Changing a nanobody against ribosomal protein mL53

The starting design is a 124-residue nanobody modelled against large ribosomal subunit protein mL53 from Hyloidea.

Target: MAAAKGMNVVLKSVRSISVRLCPLRPNVQSTREFLEVINIKKIRTTNTNCKIDVDVRHDNSEPVVDILFGDGERLVIKSENVTCKEMLAKLSAVCSTKDQQAKEKK

Starting nanobody: QVQLQESGGGLVQAGGSLRLSCATSTHASSFDFVAWFRQAPGKEREFVAVLDVTISAKDYANSVKNRFTISRDNAKNTVYLQMNSLKPEDTAVYYCAAIPPGGSNSASPFDFNWGQGTQVTVSS

Predicted starting complex, target first:
Amino acid sequence: MAAAKGMNVVLKSVRSISVRLCPLRPNVQSTREFLEVINIKKIRTTNTNCKIDVDVRHDNSEPVVDILFGDGERLVIKSENVTCKEMLAKLSAVCSTKDQQAKEKK
Amino acid sequence: QVQLQESGGGLVQAGGSLRLSCATSTHASSFDFVAWFRQAPGKEREFVAVLDVTISAKDYANSVKNRFTISRDNAKNTVYLQMNSLKPEDTAVYYCAAIPPGGSNSASPFDFNWGQGTQVTVSS
Repeated sequence: MAAAKGMNVVLKSVRSISVRLCPLRPNVQSTREFLEVINIKKIRTTNTNCKIDVDVRHDNSEPVVDILFGDGERLVIKSENVTCKEMLAKLSAVCSTKDQQAKEKK
Repeated sequence: QVQLQESGGGLVQAGGSLRLSCATSTHASSFDFVAWFRQAPGKEREFVAVLDVTISAKDYANSVKNRFTISRDNAKNTVYLQMNSLKPEDTAVYYCAAIPPGGSNSASPFDFNWGQGTQVTVSS
């Protein structure tokens, strides 16, 4: 959990996060770590309406993180070869952009 | 190390029920998933069910859907497989396995922490 302690992720613009993984397939640890981080109370309380769903499978399918934003845009990460830090950095970057855009509207 | 002990197997008539138990020797989780597999004579070990022990998300092989239920008793560190409407085709040695956070190793598939197995025999 060392990578999770410094993360400053705000889920204000996120409607839902769906995580799909198959434990019978290799390279699911980063996807599982990502799931653990976004479920930390500090992060969950940034948007209590954000729905987080986990779909555990046995079909040898690759892990996927599917993020739906409030504006209808989607970020889909095929996470097999992506680190938890990289996924959080990408999510944080998109969230920051959307938060800035919302601030600029009057 | 995680040590797993299966119990609850036995002889049962077709249409009957059994409940298998998988007890773990450690309370601190070094694994994220517990799965049941089975192996019939002359066949390869096949997947039956999997449980994410933290989130309680579950999946089942198609052949056992709606007949088997995987569950966990958090107080006892025990994972169960409730087997209903048993068929002769369910006859096998049933194994539980602890699956680490990284999942299966691509170089060594199913290199999990396995229990010793419990025999289930379903007579017609």

Numbering runs sequentially along each chain, not by an antibody scheme. The nanobody's CDR1 and CDR2 form salt bridges with R32 on a target helix, CDR2 also lies against the strand carrying V54 and V56, and CDR3 follows the target loop around P23 and L24. All structures and binding outcomes here are computed predictions, not measurements. Every change is to the nanobody, and each mutant is made from and compared with the incumbent, the best design so far.

1. Q: CDR3's G103 grazes target P23, R25 and V28. Would you expect G103M to loosen the hold? A: Yes, it is predicted to loosen, and no reliable pose emerges. Methionine may be too bulky for this close approach.

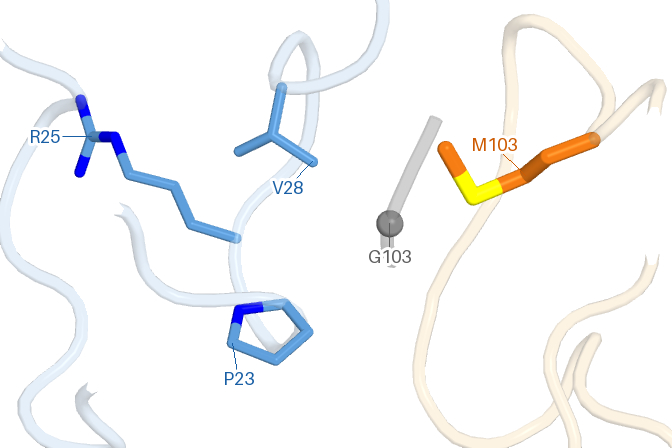
G103M overlaid on the earlier pose near target P23, R25 and V28, with the old side chain gray, the new one orange and target residues blue. Only one of the repeated predictions is pictured each time, with dashes for its possible hydrogen bonds; the text counts only contacts that most of the models share.

2. Q: I55 rests on target L35 and V54, I99 on P23 and F112 on L24, while N105 has no steady partner. Does I55H + I99Q + N105S + F112L bind better or worse? A: Worse, by prediction, with an uncertain pose. Polar replacements may suit these hydrophobic contacts poorly, but no single change can be blamed.

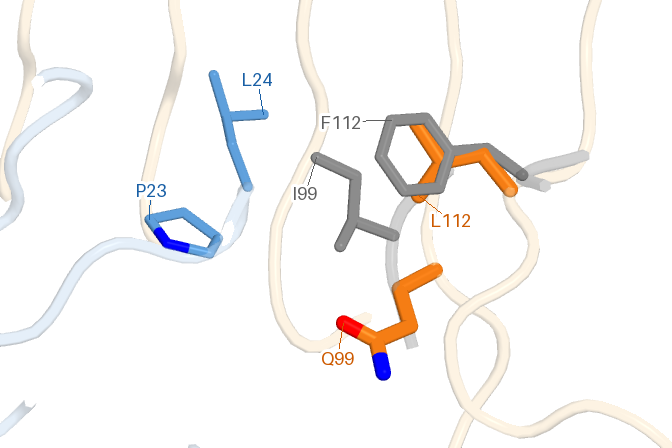
I99Q + F112L overlaid on the earlier pose, with target P23 and L24.

3. Q: CDR2's V50 brushes target P23, V56 and R57. Is V50I one to keep, cut or shrug at? A: Shrug; predicted binding is flat, so the incumbent stays. Isoleucine packs against P23 without evident gain.

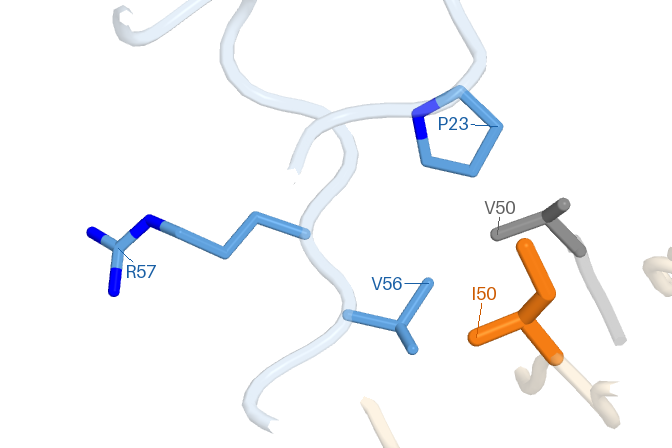
V50I with target P23, V56 and R57.

4. Q: Does I55Q, at the CDR2 contact with target L35 and V54, impair binding? A: Yes, modelled binding suffers and the pose becomes unreliable. A polar amide is probably a poor partner for these greasy side chains.

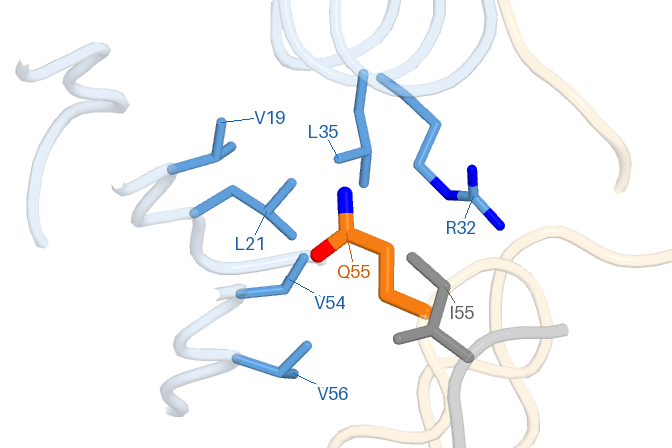
I55Q overlaid on the earlier pose, with target L21, L35 and V54.

5. Q: CDR3's N105 makes no lasting contact. Does N105S alone help or hurt? A: Neither, by prediction. Serine only skims target P26, which suggests the loss in mutant 2 came from its other changes.

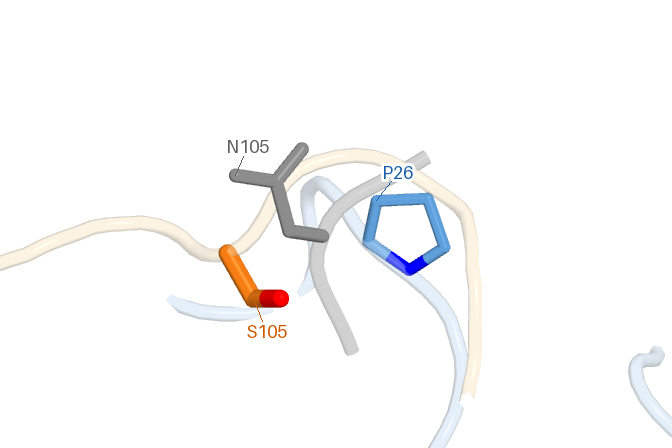
N105S beside target P26.

6. Q: CDR3's S104 packs against target L24 and R25 and hydrogen-bonds, backbone to backbone, with P23 and R25. Would you expect S104Q to weaken the grip? A: Yes, the predicted grip weakens, with no dependable pose. A longer side chain may prevent the backbones from meeting.

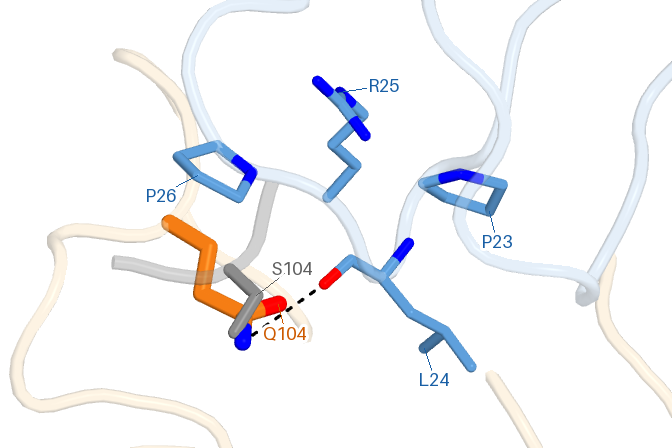
S104Q with target P23, L24, R25 and P26.

7. Q: F33 touches target L21, P23 and R32, D52 pairs with R32, G102 bonds to the N27 and V28 backbone, and F110 meets L24. Is F33Y + D52P + G102Q + F110R a better or worse binder? A: Predicted binding drops, and the pose is unresolved. Packing, charge and backbone freedom all change together, so the cause is unclear.

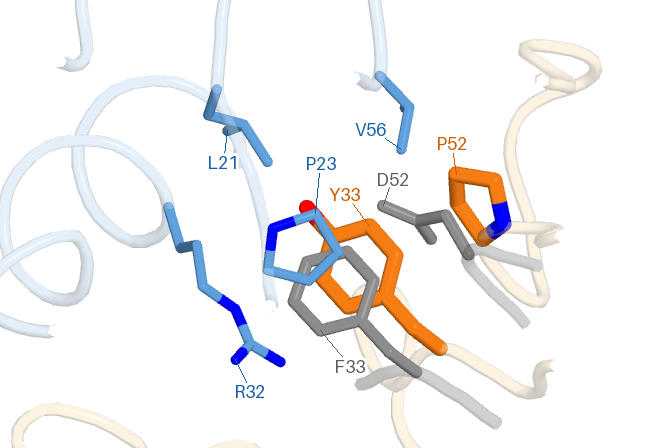
F33Y + D52P with target L21, P23, R32 and V56.

8. Q: CDR1's F33 lies against target L21, P23 and R32. What is the call on F33V? A: Keep; predicted binding improves, making this the incumbent. Valine retains only P23, and the pose shifts. D52 now packs on target P23 and T54 on R32 and E36, while I55 loses V54, I99 loses P23 and G102 loses its N27 bond. Removing the ring may let the nanobody settle more comfortably.

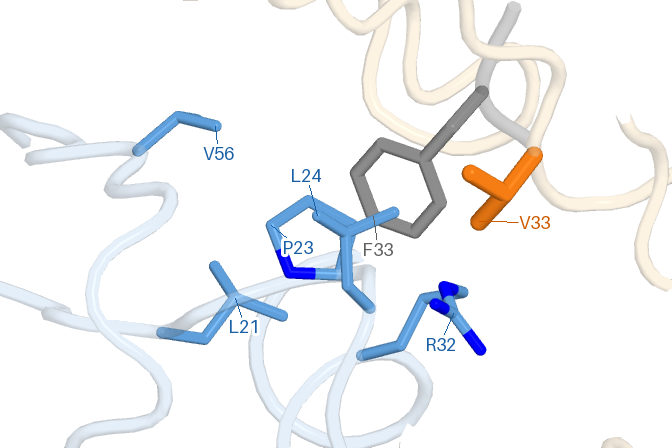
F33V with target L21, P23 and R32.

9. Q: CDR2's D52 touches target P23 and forms a salt bridge with R32. Does D52G impair binding? A: Yes, severely in the prediction, leaving no trustworthy pose. Glycine offers neither charge nor packing, and may also slacken the loop.

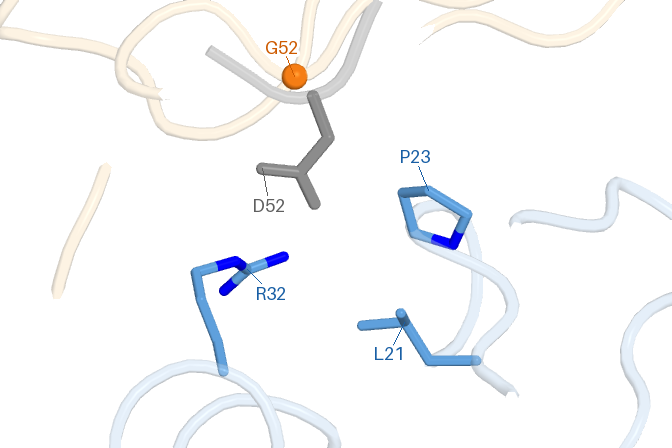
D52G overlaid on the earlier pose, with target L21, P23 and R32.

10. Q: Does D52E, at that same contact with target P23 and R32, help or hurt? A: It hurts predicted binding, and the pose is again uncertain. Keeping the charge is not enough; glutamate's extra reach may misplace its carboxylate.

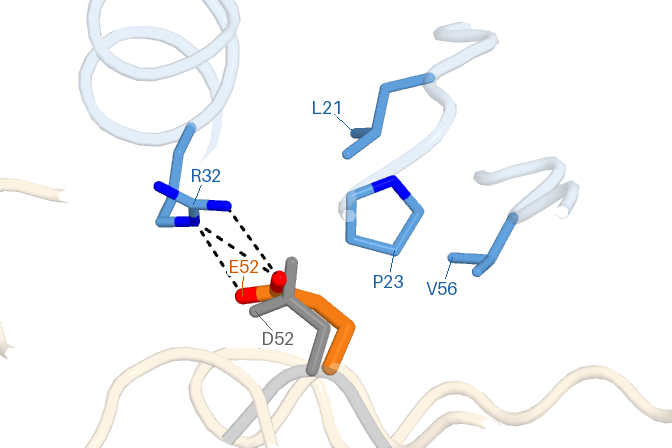
D52E with target L21, P23, R32 and V56.

11. Q: I55 now sits on target L21 and L35. Would you expect I55F to loosen the hold? A: No, the modelled hold tightens, and this becomes the incumbent. The ring meets target L35, E36 and V54. As the pose shifts, A57 gains V54 and I99 gains L24, though V50 and D52 leave P23. A larger hydrophobic group seems to span helix and strand well, consistent with glutamine's poor showing.

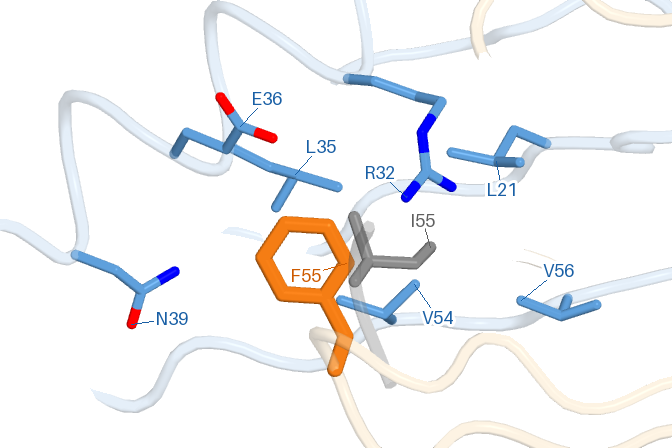
I55F with target L21, L35, E36 and V54.

12. Q: T54 grazes target R32 and S106 grazes P26, while G102 bonds to the backbone of N27 and V28, and S104 to that of L24 and R25. Does T54S + G102R + S104K + S106G bind better or worse? A: Far worse, by prediction. The pose moves and those bonds vanish: R102 only brushes target Q29, and K104 finds no steady partner. Long, positive side chains may fit badly near target R25 and R32, though no change is isolated.

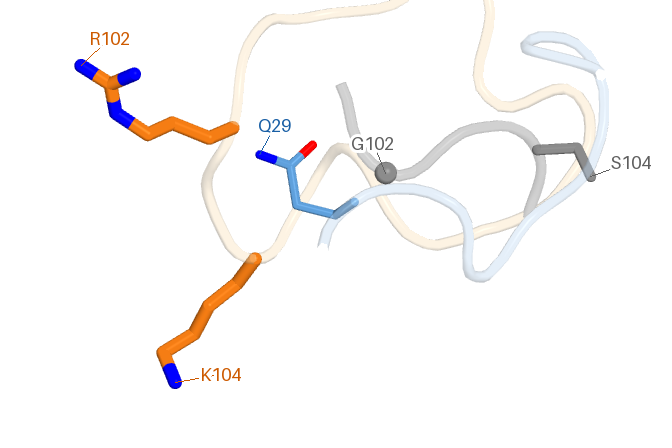
G102R + S104K near target Q29, with the old binder overlaid on the new pose.

13. Q: CDR3's A107 has no steady target contact. Keep, cut or indifferent on A107P? A: Cut; computed binding worsens. Proline barely reaches target P26. Despite gains elsewhere, including a T54 hydrogen bond to target R32, G102 loses its bond to V28 and S104 its bonds to L24 and R25. The rigid residue probably reshapes the loop.

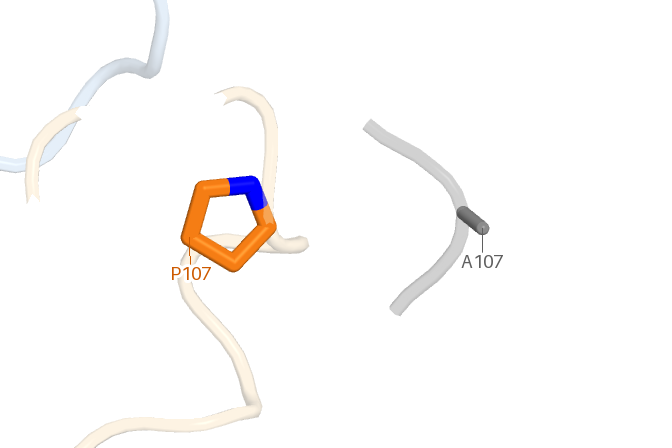
A107P, with the old binder overlaid on the new pose and no target residue close enough to draw.

14. Q: D52 now pairs with target R32 and touches V56. Does D52L impair binding? A: No, predicted binding improves, giving a new incumbent. Leucine trades the salt bridge for packing on R32 and V56. The pose shifts, bringing A35 and V50 onto target L24, while G102 and S104 lose bonds to V28 and L24. Given the glycine and glutamate results on an earlier incumbent, fit seems to matter more here than charge.

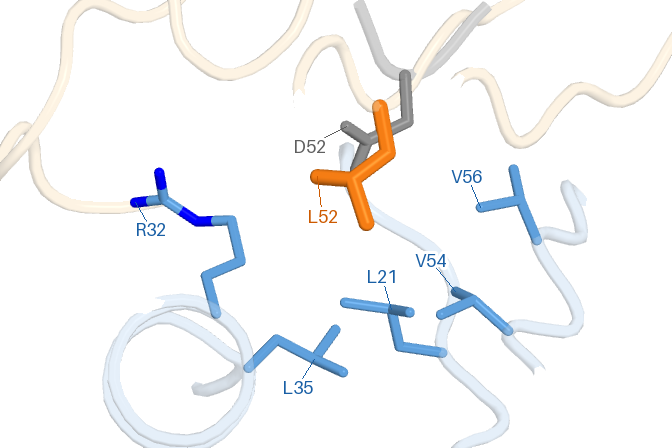
D52L with target L21, R32, L35 and V56.

15. Q: In CDR3, I99 skims target P23 and R32, S106 skims P26, F112 packs on L24 and P109 has no steady partner. Does I99L + S106N + P109K + F112L help or hurt? A: It helps predicted binding and becomes the incumbent. L99 packs on target R32, L112 only grazes L24, and N106 and K109 make no steady contact. In the shifted pose, the P100 backbone bonds to target R32, and the G103 backbone switches from R32 to E36. This seating along the helix may explain the gain, which belongs to the whole set.

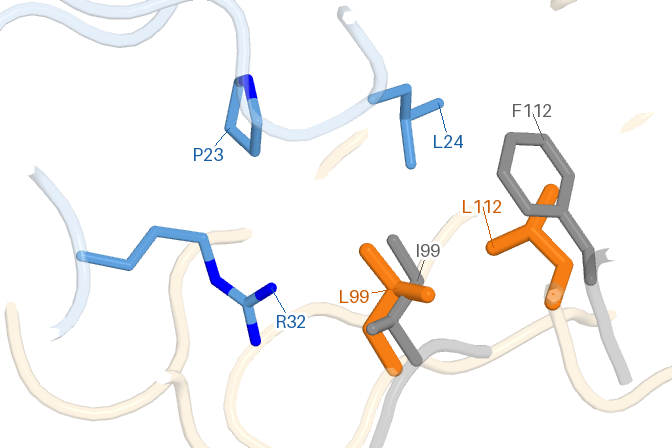
I99L + F112L with target P23, L24 and R32.

16. Q: A107 still lacks a steady contact. Would you expect A107P to loosen this incumbent's hold? A: No, the predicted hold is about the same, and proline finds no partner. The CDR3 bonds it disrupted earlier are already gone, which may be why it is now tolerated.

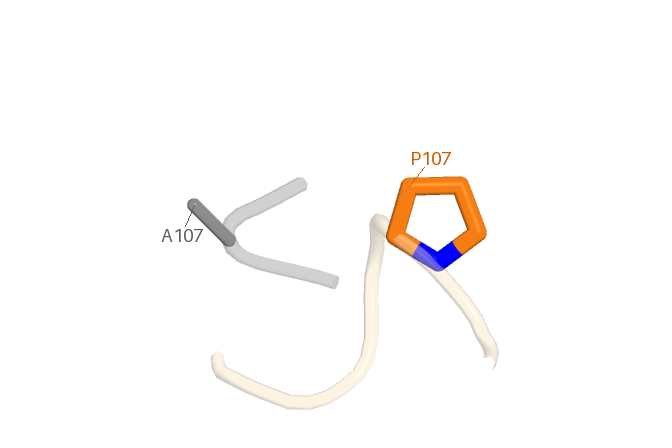
A107P, with the old binder overlaid on the new pose and no target residue in range.

17. Q: L52 touches target V56, D59 packs on V56 and R57 and bonds to the H58 backbone, F110 meets Q29 and L112 grazes L24. Is L52F + D59E + F110W + L112M better or worse? A: Predicted binding drops sharply. F52 spreads across target L21, R32, L35, V54 and V56, and M112 packs on L24. However, E59 bonds to H58 itself instead of its backbone, and W110 loses Q29. Crowding is possible, but the contacts do not single out a cause.

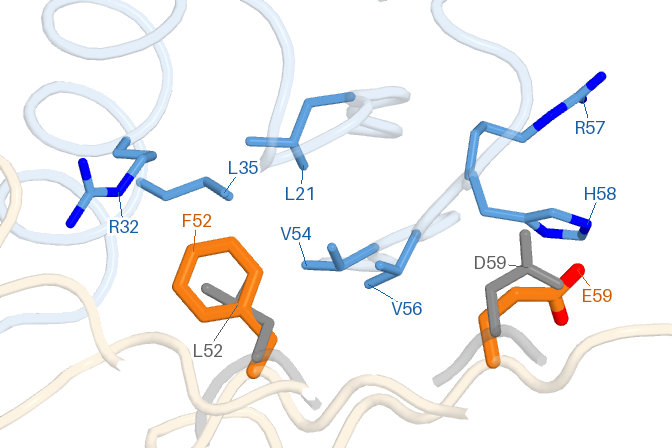
L52F + D59E with target L21, R32, L35, V54, V56, R57 and H58.

18. Q: CDR2's S56 has no lasting partner. What is the call on S56G? A: Indifferent; modelled binding is flat. Glycine makes no steady contact either, so this side chain appears dispensable.

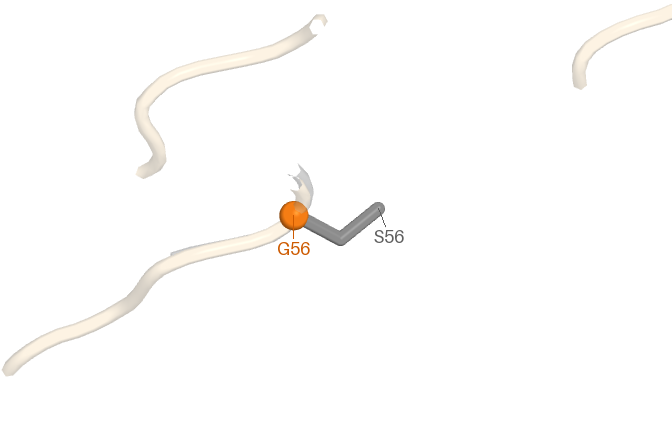
S56G, with no target residue near enough to draw.

19. Q: CDR2's K58 brushes target V56. Does K58A impair binding? A: No, predicted binding is left intact, and the incumbent stays. Alanine brushes V56 too, and neighbouring contacts reshuffle, so the lysine probably contributes little.

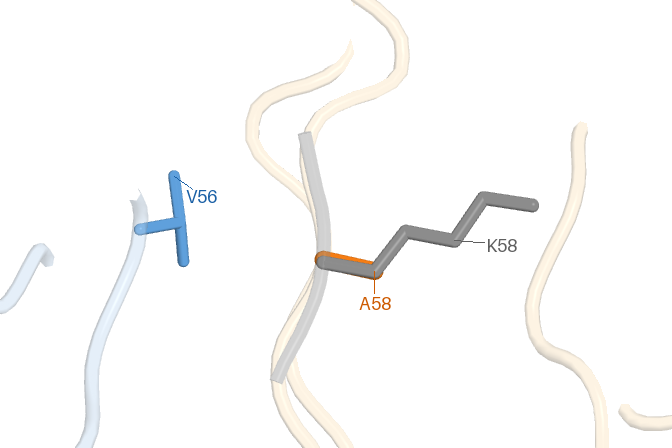
K58A beside target V56.

The best design is mutant 15, carrying F33V + D52L + I55F + I99L + S106N + P109K + F112L. It is predicted to bind far better than the start, with a confidently modelled interface.

Final nanobody: QVQLQESGGGLVQAGGSLRLSCATSTHASSFDVVAWFRQAPGKEREFVAVLLVTFSAKDYANSVKNRFTISRDNAKNTVYLQMNSLKPEDTAVYYCAALPPGGSNNASKFDLNWGQGTQVTVSS

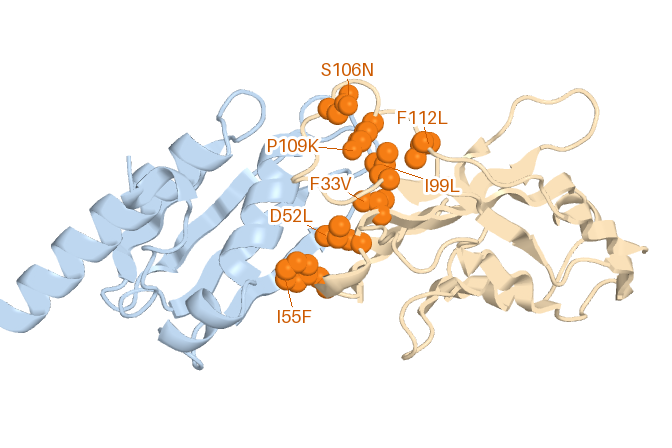
The final complex, with the target pale blue, the nanobody pale orange and side chains that differ from the start as orange spheres.

Against this target, the predictions favor hydrophobic side chains sized to their sites: a small valine at nanobody position 33 against target P23, leucine at 52 against V56, and phenylalanine at 55 against L35, N39, I52 and V54. In the final model, nanobody F37, F47 and V50 cover target L24, D32 pairs with R32, and D59 bonds to the H58 backbone. CDR3 holds the target helix through L99 on R32, F110 on Q29, and backbone bonds from P100 to R32 and from G102 and G103 to E36.

The predictions disfavor glutamine at nanobody position 55, glycine or glutamate at 52 and, at least in the earlier poses, long side chains at 103 and 104. Positions 56, 58 and 105 tolerate the smaller residues tried, while the predicted cost of proline at 107 appears to depend on how CDR3 sits.